The target is a DUF982 domain-containing protein from Rhizobiaceae, or possibly one domain of it: MRNTSWEKPVHVTFGHLGTEYVKSPFEALALLTDRWPDMRGPEFVRARSACRAALDGRKSPEEARQQFEQAVSEARLYTH

The starting binder is an antibody Fv: VH: QVQLQQSGPRLVRPSQTLSLTCAISGDTSGSKFAIWSWIRQSPSRGLEWLGKTNFISPPTNKYAVSVESRITVNPDTSRNQFTLQLNSVTPEDTALYYCARKLIPFDSMTKFDYWGQGTLVTVSS VL: QSALTQPASVSGSPGQSITISCTGTSSDIGAGSYVHWYQQHPDKAPKVLLYENSKRASGVSSRFSGSKSGNTASLTISGLQAEDQADYHCQSYAGGFVTVFGGGTKLTVL

Structure prediction before any mutation:
Amino acid sequence: MRNTSWEKPVHVTFGHLGTEYVKSPFEALALLTDRWPDMRGPEFVRARSACRAALDGRKSPEEARQQFEQAVSEARLYTH
Amino acid sequence: QVQLQQSGPRLVRPSQTLSLTCAISGDTSGSKFAIWSWIRQSPSRGLEWLGKTNFISPPTNKYAVSVESRITVNPDTSRNQFTLQLNSVTPEDTALYYCARKLIPFDSMTKFDYWGQGTLVTVSS
Amino acid sequence: QSALTQPASVSGSPGQSITISCTGTSSDIGAGSYVHWYQQHPDKAPKVLLYENSKRASGVSSRFSGSKSGNTASLTISGLQAEDQADYHCQSYAGGFVTVFGGGTKLTVL
């Protein structure tokens, strides 16, 4: 099973606690399942599915990255 | 069902390297998205997570800050096992060592669902 | 010192309810990280009891419940029974994809 790194990491910010630099679908999937806020919406569900699909070779790593960014935005885990 | 079988020496001298192996067997069809961890337990510190690996290419390893300068966790997909190496051990590394699986399920959060039998490692002269 | 704080011991009589606390910081539980609970009987590996703060693992009695507020998670056992005598561990996540455990609580059933 392949875990292709993203050319551009996704920045995930947990309030004042700092920023995590998420570099791949597997790391994104781990973060979605280990440390995501309790209030989960449709973008969280899509991101989890897309990251699994990328690891299975059913979606491109970049498609998973884009979907993960939307989940980060939904959860308000960005600096701006 | 999944079985995690641990092996390795139970007595290690100070300054040497602690090496343990965790062999995985049974129905591993659900382990596609597994994270393989080493966790130790002592009366003074309770359960302490040491680090993790996975069986994807390339693997993504992460270690606890307290041991990161001394630890290596190596996946071995061809033998369906993973290893712990902890360098430069002291008596403070005496503990009951576990390997454990954390499955990333589709519809829930991860937790440590399968554990090895435990290996009590004593660091003493 | 463990990353999460639990009482070292708790006791209760059969039929009573008891609560075990697990207190973290703003960098783990307080940052929204989930809490999982493990039950460990003597000479056995821990096994999952509760996950995602309050969800029961397969086969776990409804007498076990969990909650989380602020920096603190709680495990409550109602209708205490002799077989509940065990060690209980909480577990969460901190930054950098790091797993953290509580120090463990020994439950004695009197």
């Amino acid at each position: 099973m392949r875990n292709t790194s993203w050319e551009k990491p996704v920045h995930v910010t947990f309030g004042h606690l700092g920023t995590e630099y998420v570099k791949s679908p597997f790391e994104a999937l781990a973060l979605l399942t280990d440390r995501w806020p309790d209030m989960r919406g449709p973008e969280f569900v899509r991101a989890r599915s897309a990251c699994r699909a990328a690891l299975d070779g059913r979606k491109s790593p970049e498609e998973a990255r884009q979907q993960f960014e939307q989940a980060v935005s939904e959860a308000r885990l960005y600096t701006h | 069902q999944v079985q995690l079988q641990q092996s390795g020496p139970r007595l290690v001298r100070p300054s040497q390297t602690l090496s343990l192996t965790c062999a995985i067997s049974g129905d591993t069809s659900g382990s596609k998205f597994a994270i393989w961890s080493w966790i130790r337990q002592s009366p003074s510190r309770g359960l302490e997570w040491l680090g993790k690996t996975n069986f994807i290419s390339p693997p993504t390893n992460k270690y606890a800050v307290s041991v990161e300068s001394r630890i290596t966790v190596n996946p071995d997909t061809s033998r369906n096992q993973f290893t712990l190496q902890l360098n430069s051990v002291t008596p403070e590394d005496t503990a009951l060592y576990y390997c454990a699986r954390k499955l990333i399920p589709f519809d829930s959060m991860t937790k440590f669902d399968y554990w090895g039998q435990g290996t009590l490692v004593t660091v003493s002269s | 010192q463990s990353a999460l704080t639990q009482p070292a011991s708790v006791s209760g009589s059969p039929g009573q309810s008891i609560t075990i606390s697990c207190t973290g910081t703003s960098s783990d539980i307080g940052a929204g990280s989930y809490v999982h609970w493990y039950q460990q009987h003597p000479d056995k590996a821990p096994k999952v009891l509760l996950y995602e703060n309050s969800k029961r693992a397969s086969g776990v009695s409804s007498r076990f419940s969990g909650s989380k507020s602020g920096n603190t998670a709680s495990l409550t056992i109602s209708g205490l029974q002799a077989e509940d005598q065990a060690d209980y561990h909480c577990q969460s996540y901190a930054g950098g994809f790091v797993t953290v455990f509580g120090g463990g609580t020994k439950l004695t059933v009197l």

The site centres on a helix running through Phe26 and Asp34. Around it lie the N-terminal Met1 and Asn3, a loop from Arg35 to Arg40, and a helical surface bearing Arg48, Arg52 and Asp56.

Binder residues carry H: or L: for the heavy or light chain, each numbered sequentially, and target residues have no prefix. All structures and binding changes are computed by a model rather than measured in the lab. Each step is compared with the baseline, the best design so far.

## Step 1: CDR-L1

Q: What happens when L:Y34F removes a hydroxyl?

A: It is predicted to diminish binding. L:Tyr34 lies against Arg40 and hydrogen-bonds to it. Losing that bond is a plausible cause, but the mutant's placement is too uncertain to tell.

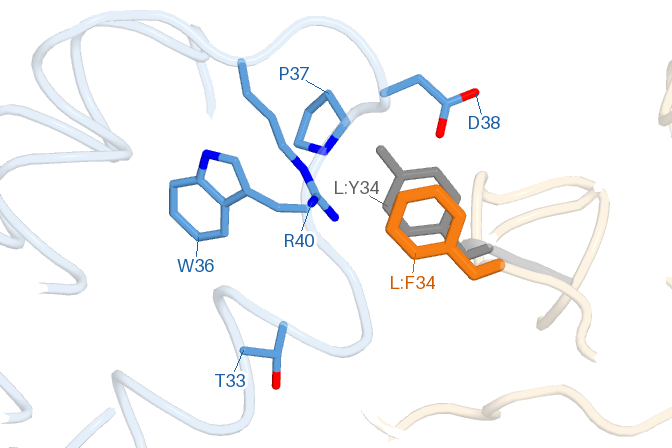
L:Y34F near Thr33, Trp36 and Arg40, with the old side chain gray, the new one orange and target residues blue. In every panel, a dashed line is a polar contact in that particular model; some don't hold up in repeat predictions, and the text doesn't count them.

## Step 2: CDR-H2

Q: Does swapping a hydroxyl for an amide with H:T60N matter?

A: Predicted binding stays level. H:Thr60 only grazes Asn3, Phe26 and Glu27, while asparagine hydrogen-bonds to Glu27 without evident benefit. The baseline stands.

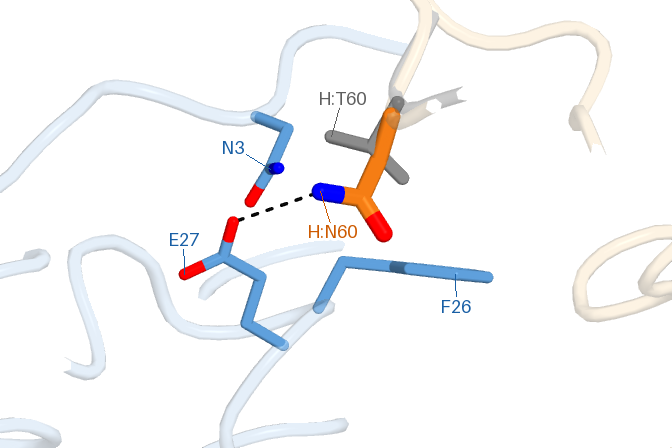
H:T60N beside Asn3, Phe26 and Glu27.

## Step 3: CDR-H2

Q: How does H:I56L, which moves a side-chain branch, fare?

A: It is predicted to boost binding and joins the baseline. Both isomers rest against Met1, Asn3 and Phe26, but now H:Thr60 and the H:Pro58 backbone hydrogen-bond to Asn3. Leucine may seat the loop better, outweighing lost CDR-H3 hydrogen bonds to Asp34 and Arg48.

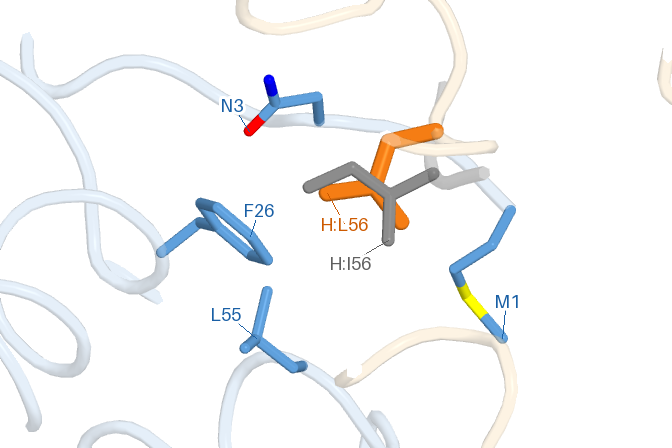
H:I56L among Met1, Asn3, Phe26 and Leu55.

## Step 4: CDR-H3

Q: What follows when H:P105G trades rigidity for flexibility?

A: The model predicts a boost in binding, and the mutation is kept. Proline only brushes Arg52, whereas the glycine backbone hydrogen-bonds to both Thr33 and Arg52. Glycine's free amide NH and wider range of angles probably help the loop fit.

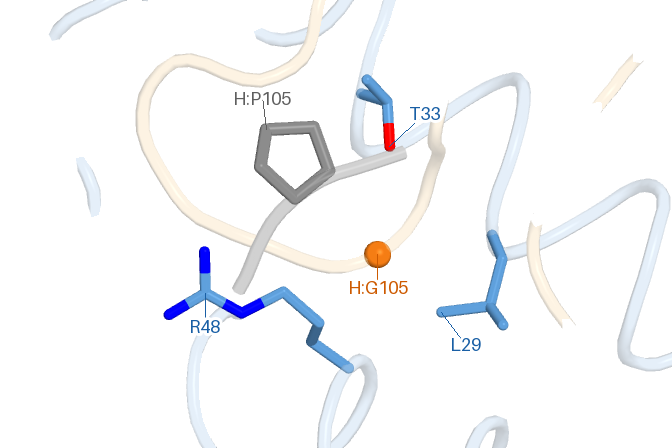
H:P105G near Leu29, Thr33 and Arg48, with the old binder overlaid on the new pose.

## Step 5: CDR-H2

Q: What does a large aromatic ring do in H:N54W?

A: It is predicted to diminish binding sharply. Both residues lean on Phe26, so the contacts leave the drop unexplained, though tryptophan may be too bulky here.

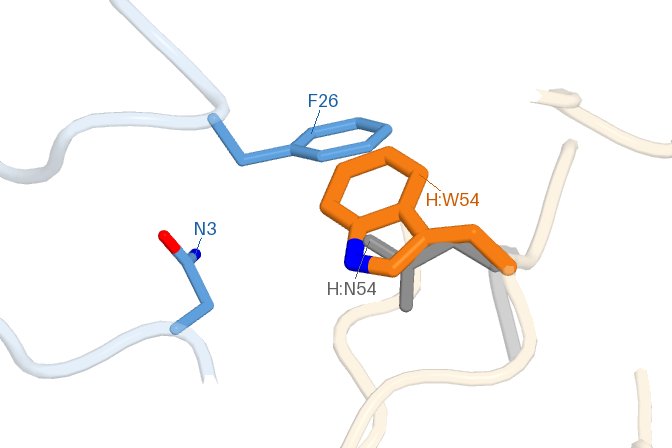
H:N54W next to Asn3 and Phe26.

## Step 6: CDR-L1 and CDR-L3

Q: What if L:A31G and L:Y93S shrink two residues together?

A: Predicted binding hardly moves, and neither is kept. Position 31 stays marginal. L:Ser93 retains tyrosine's contact with Asp34 but not Arg35, and CDR-L1 loses some contacts with Thr33, Asp34 and Arg35, apparently at little cost.

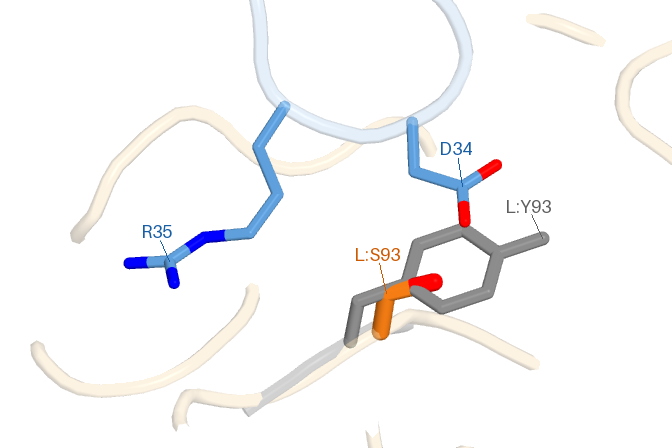
L:Y93S beside Asp34 and Arg35.

## Step 7: CDR-H2 and CDR-H3

Q: How does the reversion H:L56I combine with H:G105D?

A: The pair is predicted to diminish binding greatly. H:Asp105 forms a salt bridge with Arg52 in place of glycine's backbone bonds. H:Ile56 holds only Phe26, and H:Ser57 loses its backbone pairing with Met1 and Asn3. Both mutations may contribute, in unknown shares.

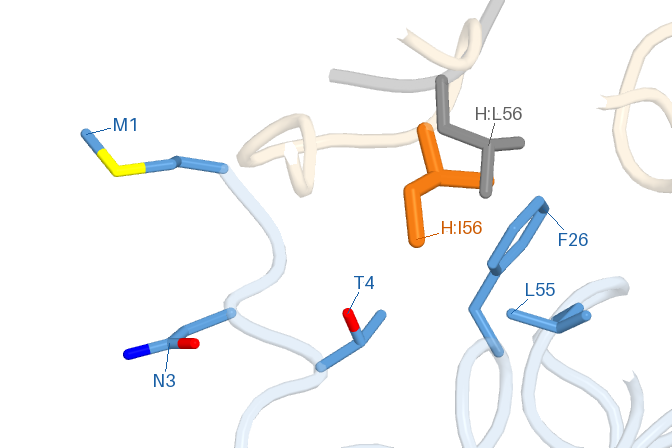
H:L56I with Met1, Asn3 and Phe26.

## Step 8: CDR-H2

Q: How does H:T60N behave on the current baseline?

A: Again, predicted binding is essentially unchanged. Threonine's hydrogen bond to Asn3 gives way to one with Glu27, plus contact with Phe26. The trade seems even, and threonine stays.

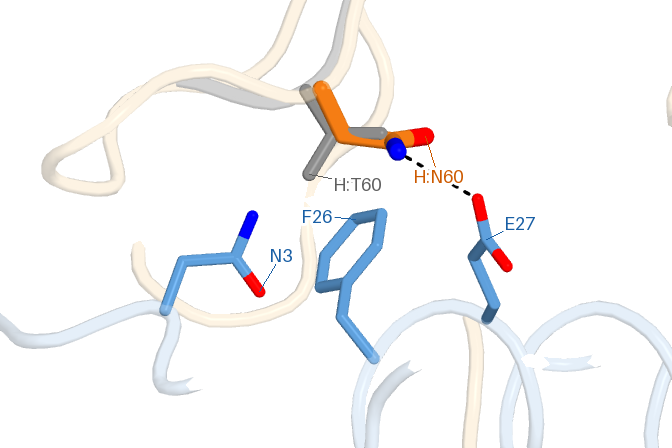
H:T60N amid Asn3, Phe26 and Glu27.

## Step 9: CDR-H3

Q: What comes of adding a negative charge through H:G105E alone?

A: Binding is predicted to diminish. Glutamate pairs with Arg52, but the backbone bonds to Thr33 and Arg52 vanish, as does the salt bridge from H:Asp107 to Arg48. Together with the proline and aspartate variants, this suggests that backbone fit matters more here than charge.

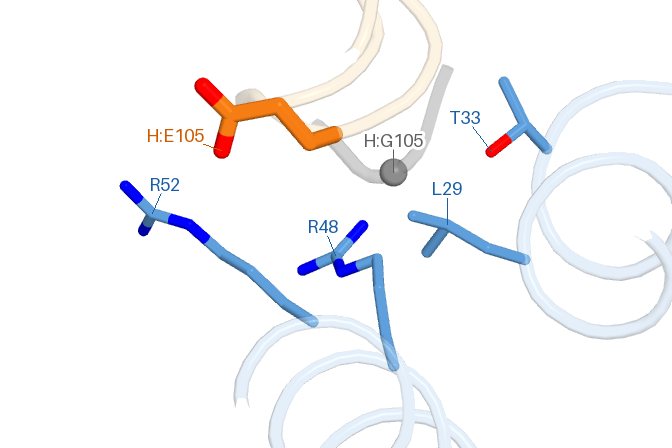
H:G105E near Thr33, Arg48 and Arg52.

## Step 10: CDR-L2

Q: Does removing a side chain with L:N53G register?

A: The predicted effect is neutral, so the baseline holds. Asparagine merely skims Asp38 and glycine makes no stable contact, which suggests a peripheral position.

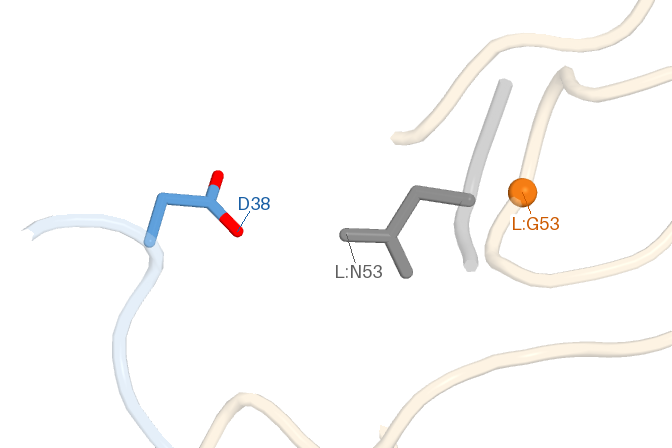
L:N53G beside Asp38.

## Step 11: CDR-H3 and CDR-L3

Q: What do H:K111G and L:Y93Q do together?

A: They are predicted to boost binding, and both enter the baseline. Neither residue at H:111 steadily touches the target, and L:Gln93 meets Asp34 and Arg35 as tyrosine does. Elsewhere, L:Tyr34 gains a hydrogen bond to the Trp36 backbone, and L:Glu52 a salt bridge with Arg40. The benefit may be indirect and cannot be assigned to either mutation.

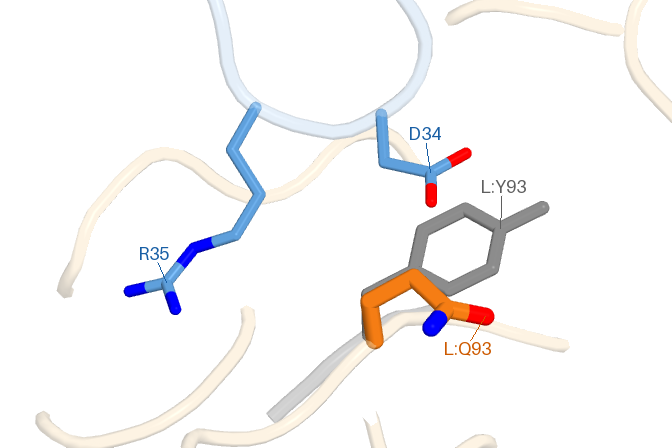
L:Y93Q with Asp34 and Arg35.

## Step 12: CDR-H1 and CDR-H3

Q: What if H:K32G and H:D107Y remove two charges?

A: The model predicts diminished binding. H:Lys32 lies against Met1 and pairs with Asp56, while H:Asp107 pairs with Arg48. Their replacements make little or no contact, so the lost salt bridges are a likely cause.

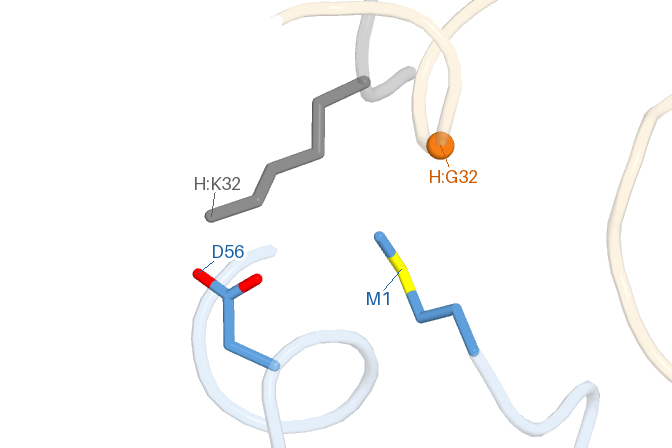
H:K32G near Met1 and Asp56.

## Step 13: CDR-H3

Q: How does H:D107F fare on its own?

A: It is predicted to diminish binding. Phenylalanine rests against Arg48 but cannot form aspartate's salt bridge, which points to the value of a negative charge here.

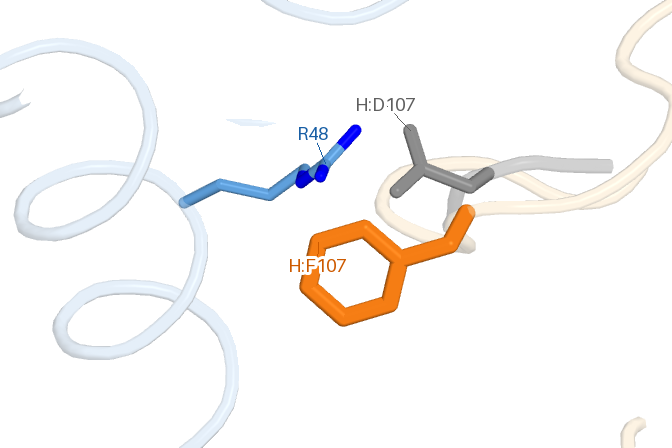
H:D107F beside Arg48.

## Step 14: CDR-H2

Q: What does the longer, nonpolar side chain of H:S57M change?

A: Predicted binding holds steady, and serine stays. Both residues hydrogen-bond to Met1 and Asn3 backbone to backbone, which needs no side-chain atoms.

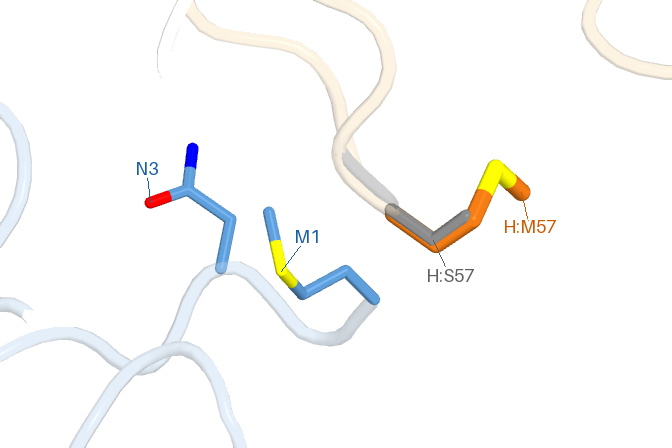
H:S57M alongside Met1 and Asn3.

## Step 15: CDR-H2

Q: What happens when H:P58T replaces the neighbouring proline?

A: This mutation is predicted to diminish binding. Proline's backbone bond to Asn3 disappears, along with those that H:Ser57 and H:Thr60 make to the same residue. The ring probably holds the loop in a shape that suits the target's N-terminus.

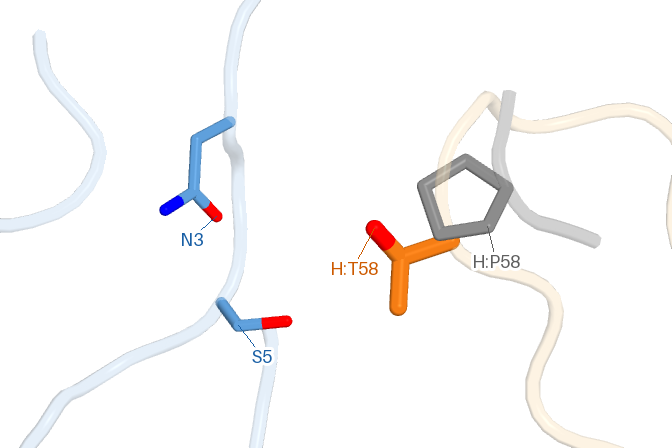
H:P58T near Asn3 and Ser5.

## Step 16: CDR-L2

Q: How does L:E52W, from acid to aromatic, turn out?

A: It leaves predicted binding about the same and is not kept. The salt bridge with Arg40 goes, but tryptophan hydrogen-bonds to the Thr33 backbone, and positively charged L:Lys55 no longer sits near Arg40. These effects may cancel.

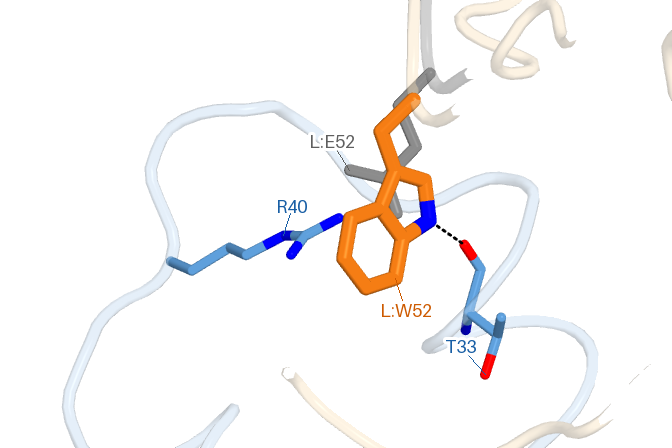
L:E52W with Thr33 and Arg40.

## Step 17: CDR-H2

Q: Does the charge introduced by H:S57D matter?

A: Predicted binding is much the same, and the baseline remains. Like serine and methionine, aspartate keeps the backbone pairing with Met1 and Asn3, so this position appears tolerant.

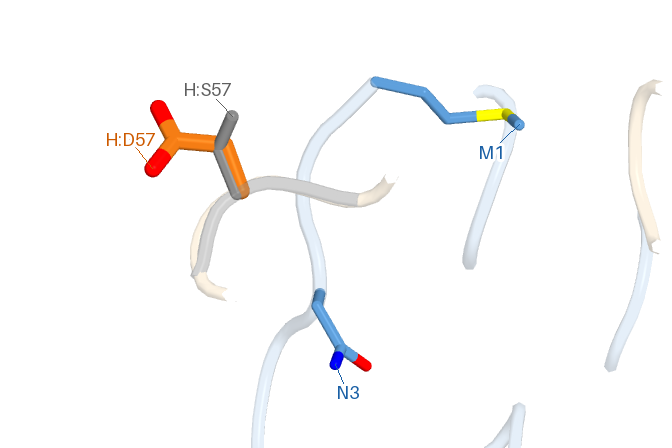
H:S57D next to Met1 and Asn3.

## Step 18: CDR-L1

Q: What does one extra methyl group do in L:G32A?

A: It makes no clear difference to predicted binding and is not kept. Glycine lightly touches Arg35, whereas alanine contacts Pro37 and pairs with the Trp36 backbone. H:Phe33 loses contact with Met1, perhaps offsetting the gain.

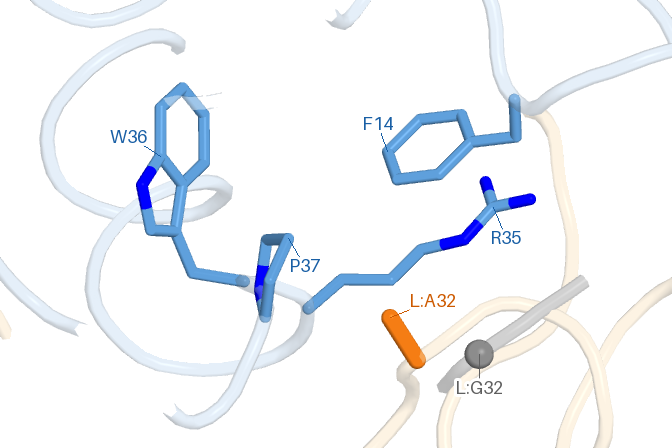
L:G32A near Arg35, Trp36 and Pro37.

## What the predictions favor

The best design comes from step 11, carries H:I56L, H:P105G, H:K111G and L:Y93Q, and is predicted to bind far better than the start: VH: QVQLQQSGPRLVRPSQTLSLTCAISGDTSGSKFAIWSWIRQSPSRGLEWLGKTNFLSPPTNKYAVSVESRITVNPDTSRNQFTLQLNSVTPEDTALYYCARKLIGFDSMTGFDYWGQGTLVTVSS VL: QSALTQPASVSGSPGQSITISCTGTSSDIGAGSYVHWYQQHPDKAPKVLLYENSKRASGVSSRFSGSKSGNTASLTISGLQAEDQADYHCQSQAGGFVTVFGGGTKLTVL

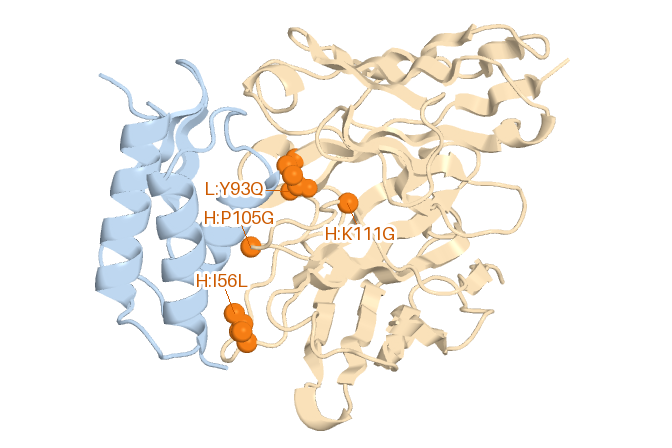
The final complex, with the target pale blue, the binder pale orange and side chains that differ from the start as orange spheres.

Around Met1, Asn3 and Phe26, the predictions favor a CDR-H2 that bonds through its backbone, with leucine at H:56, proline at H:58 and a compact asparagine at H:54. Along the helices, they favor flexible glycine at H:105 and an acid at H:107 facing Arg48. H:Lys32, opposite Asp56, seems worth keeping, though it is never mutated alone. Hydrophobic H:Phe33, H:Ile104 and L:Phe97, and the H:Lys102 salt bridge to Asp34, also support the modelled interface but are untested.

Near Asp34 to Arg40, the predictions favor tyrosine with its hydroxyl at L:34, and L:Gln93 in combination with H:Gly111. Positions H:57, H:60, L:32, L:52 and L:53 tolerate the substitutions tried. The changes to avoid are tryptophan at H:54, aromatics at H:107, and any that sacrifice the backbone hydrogen bonds of H:58 or H:105, even for a new salt bridge.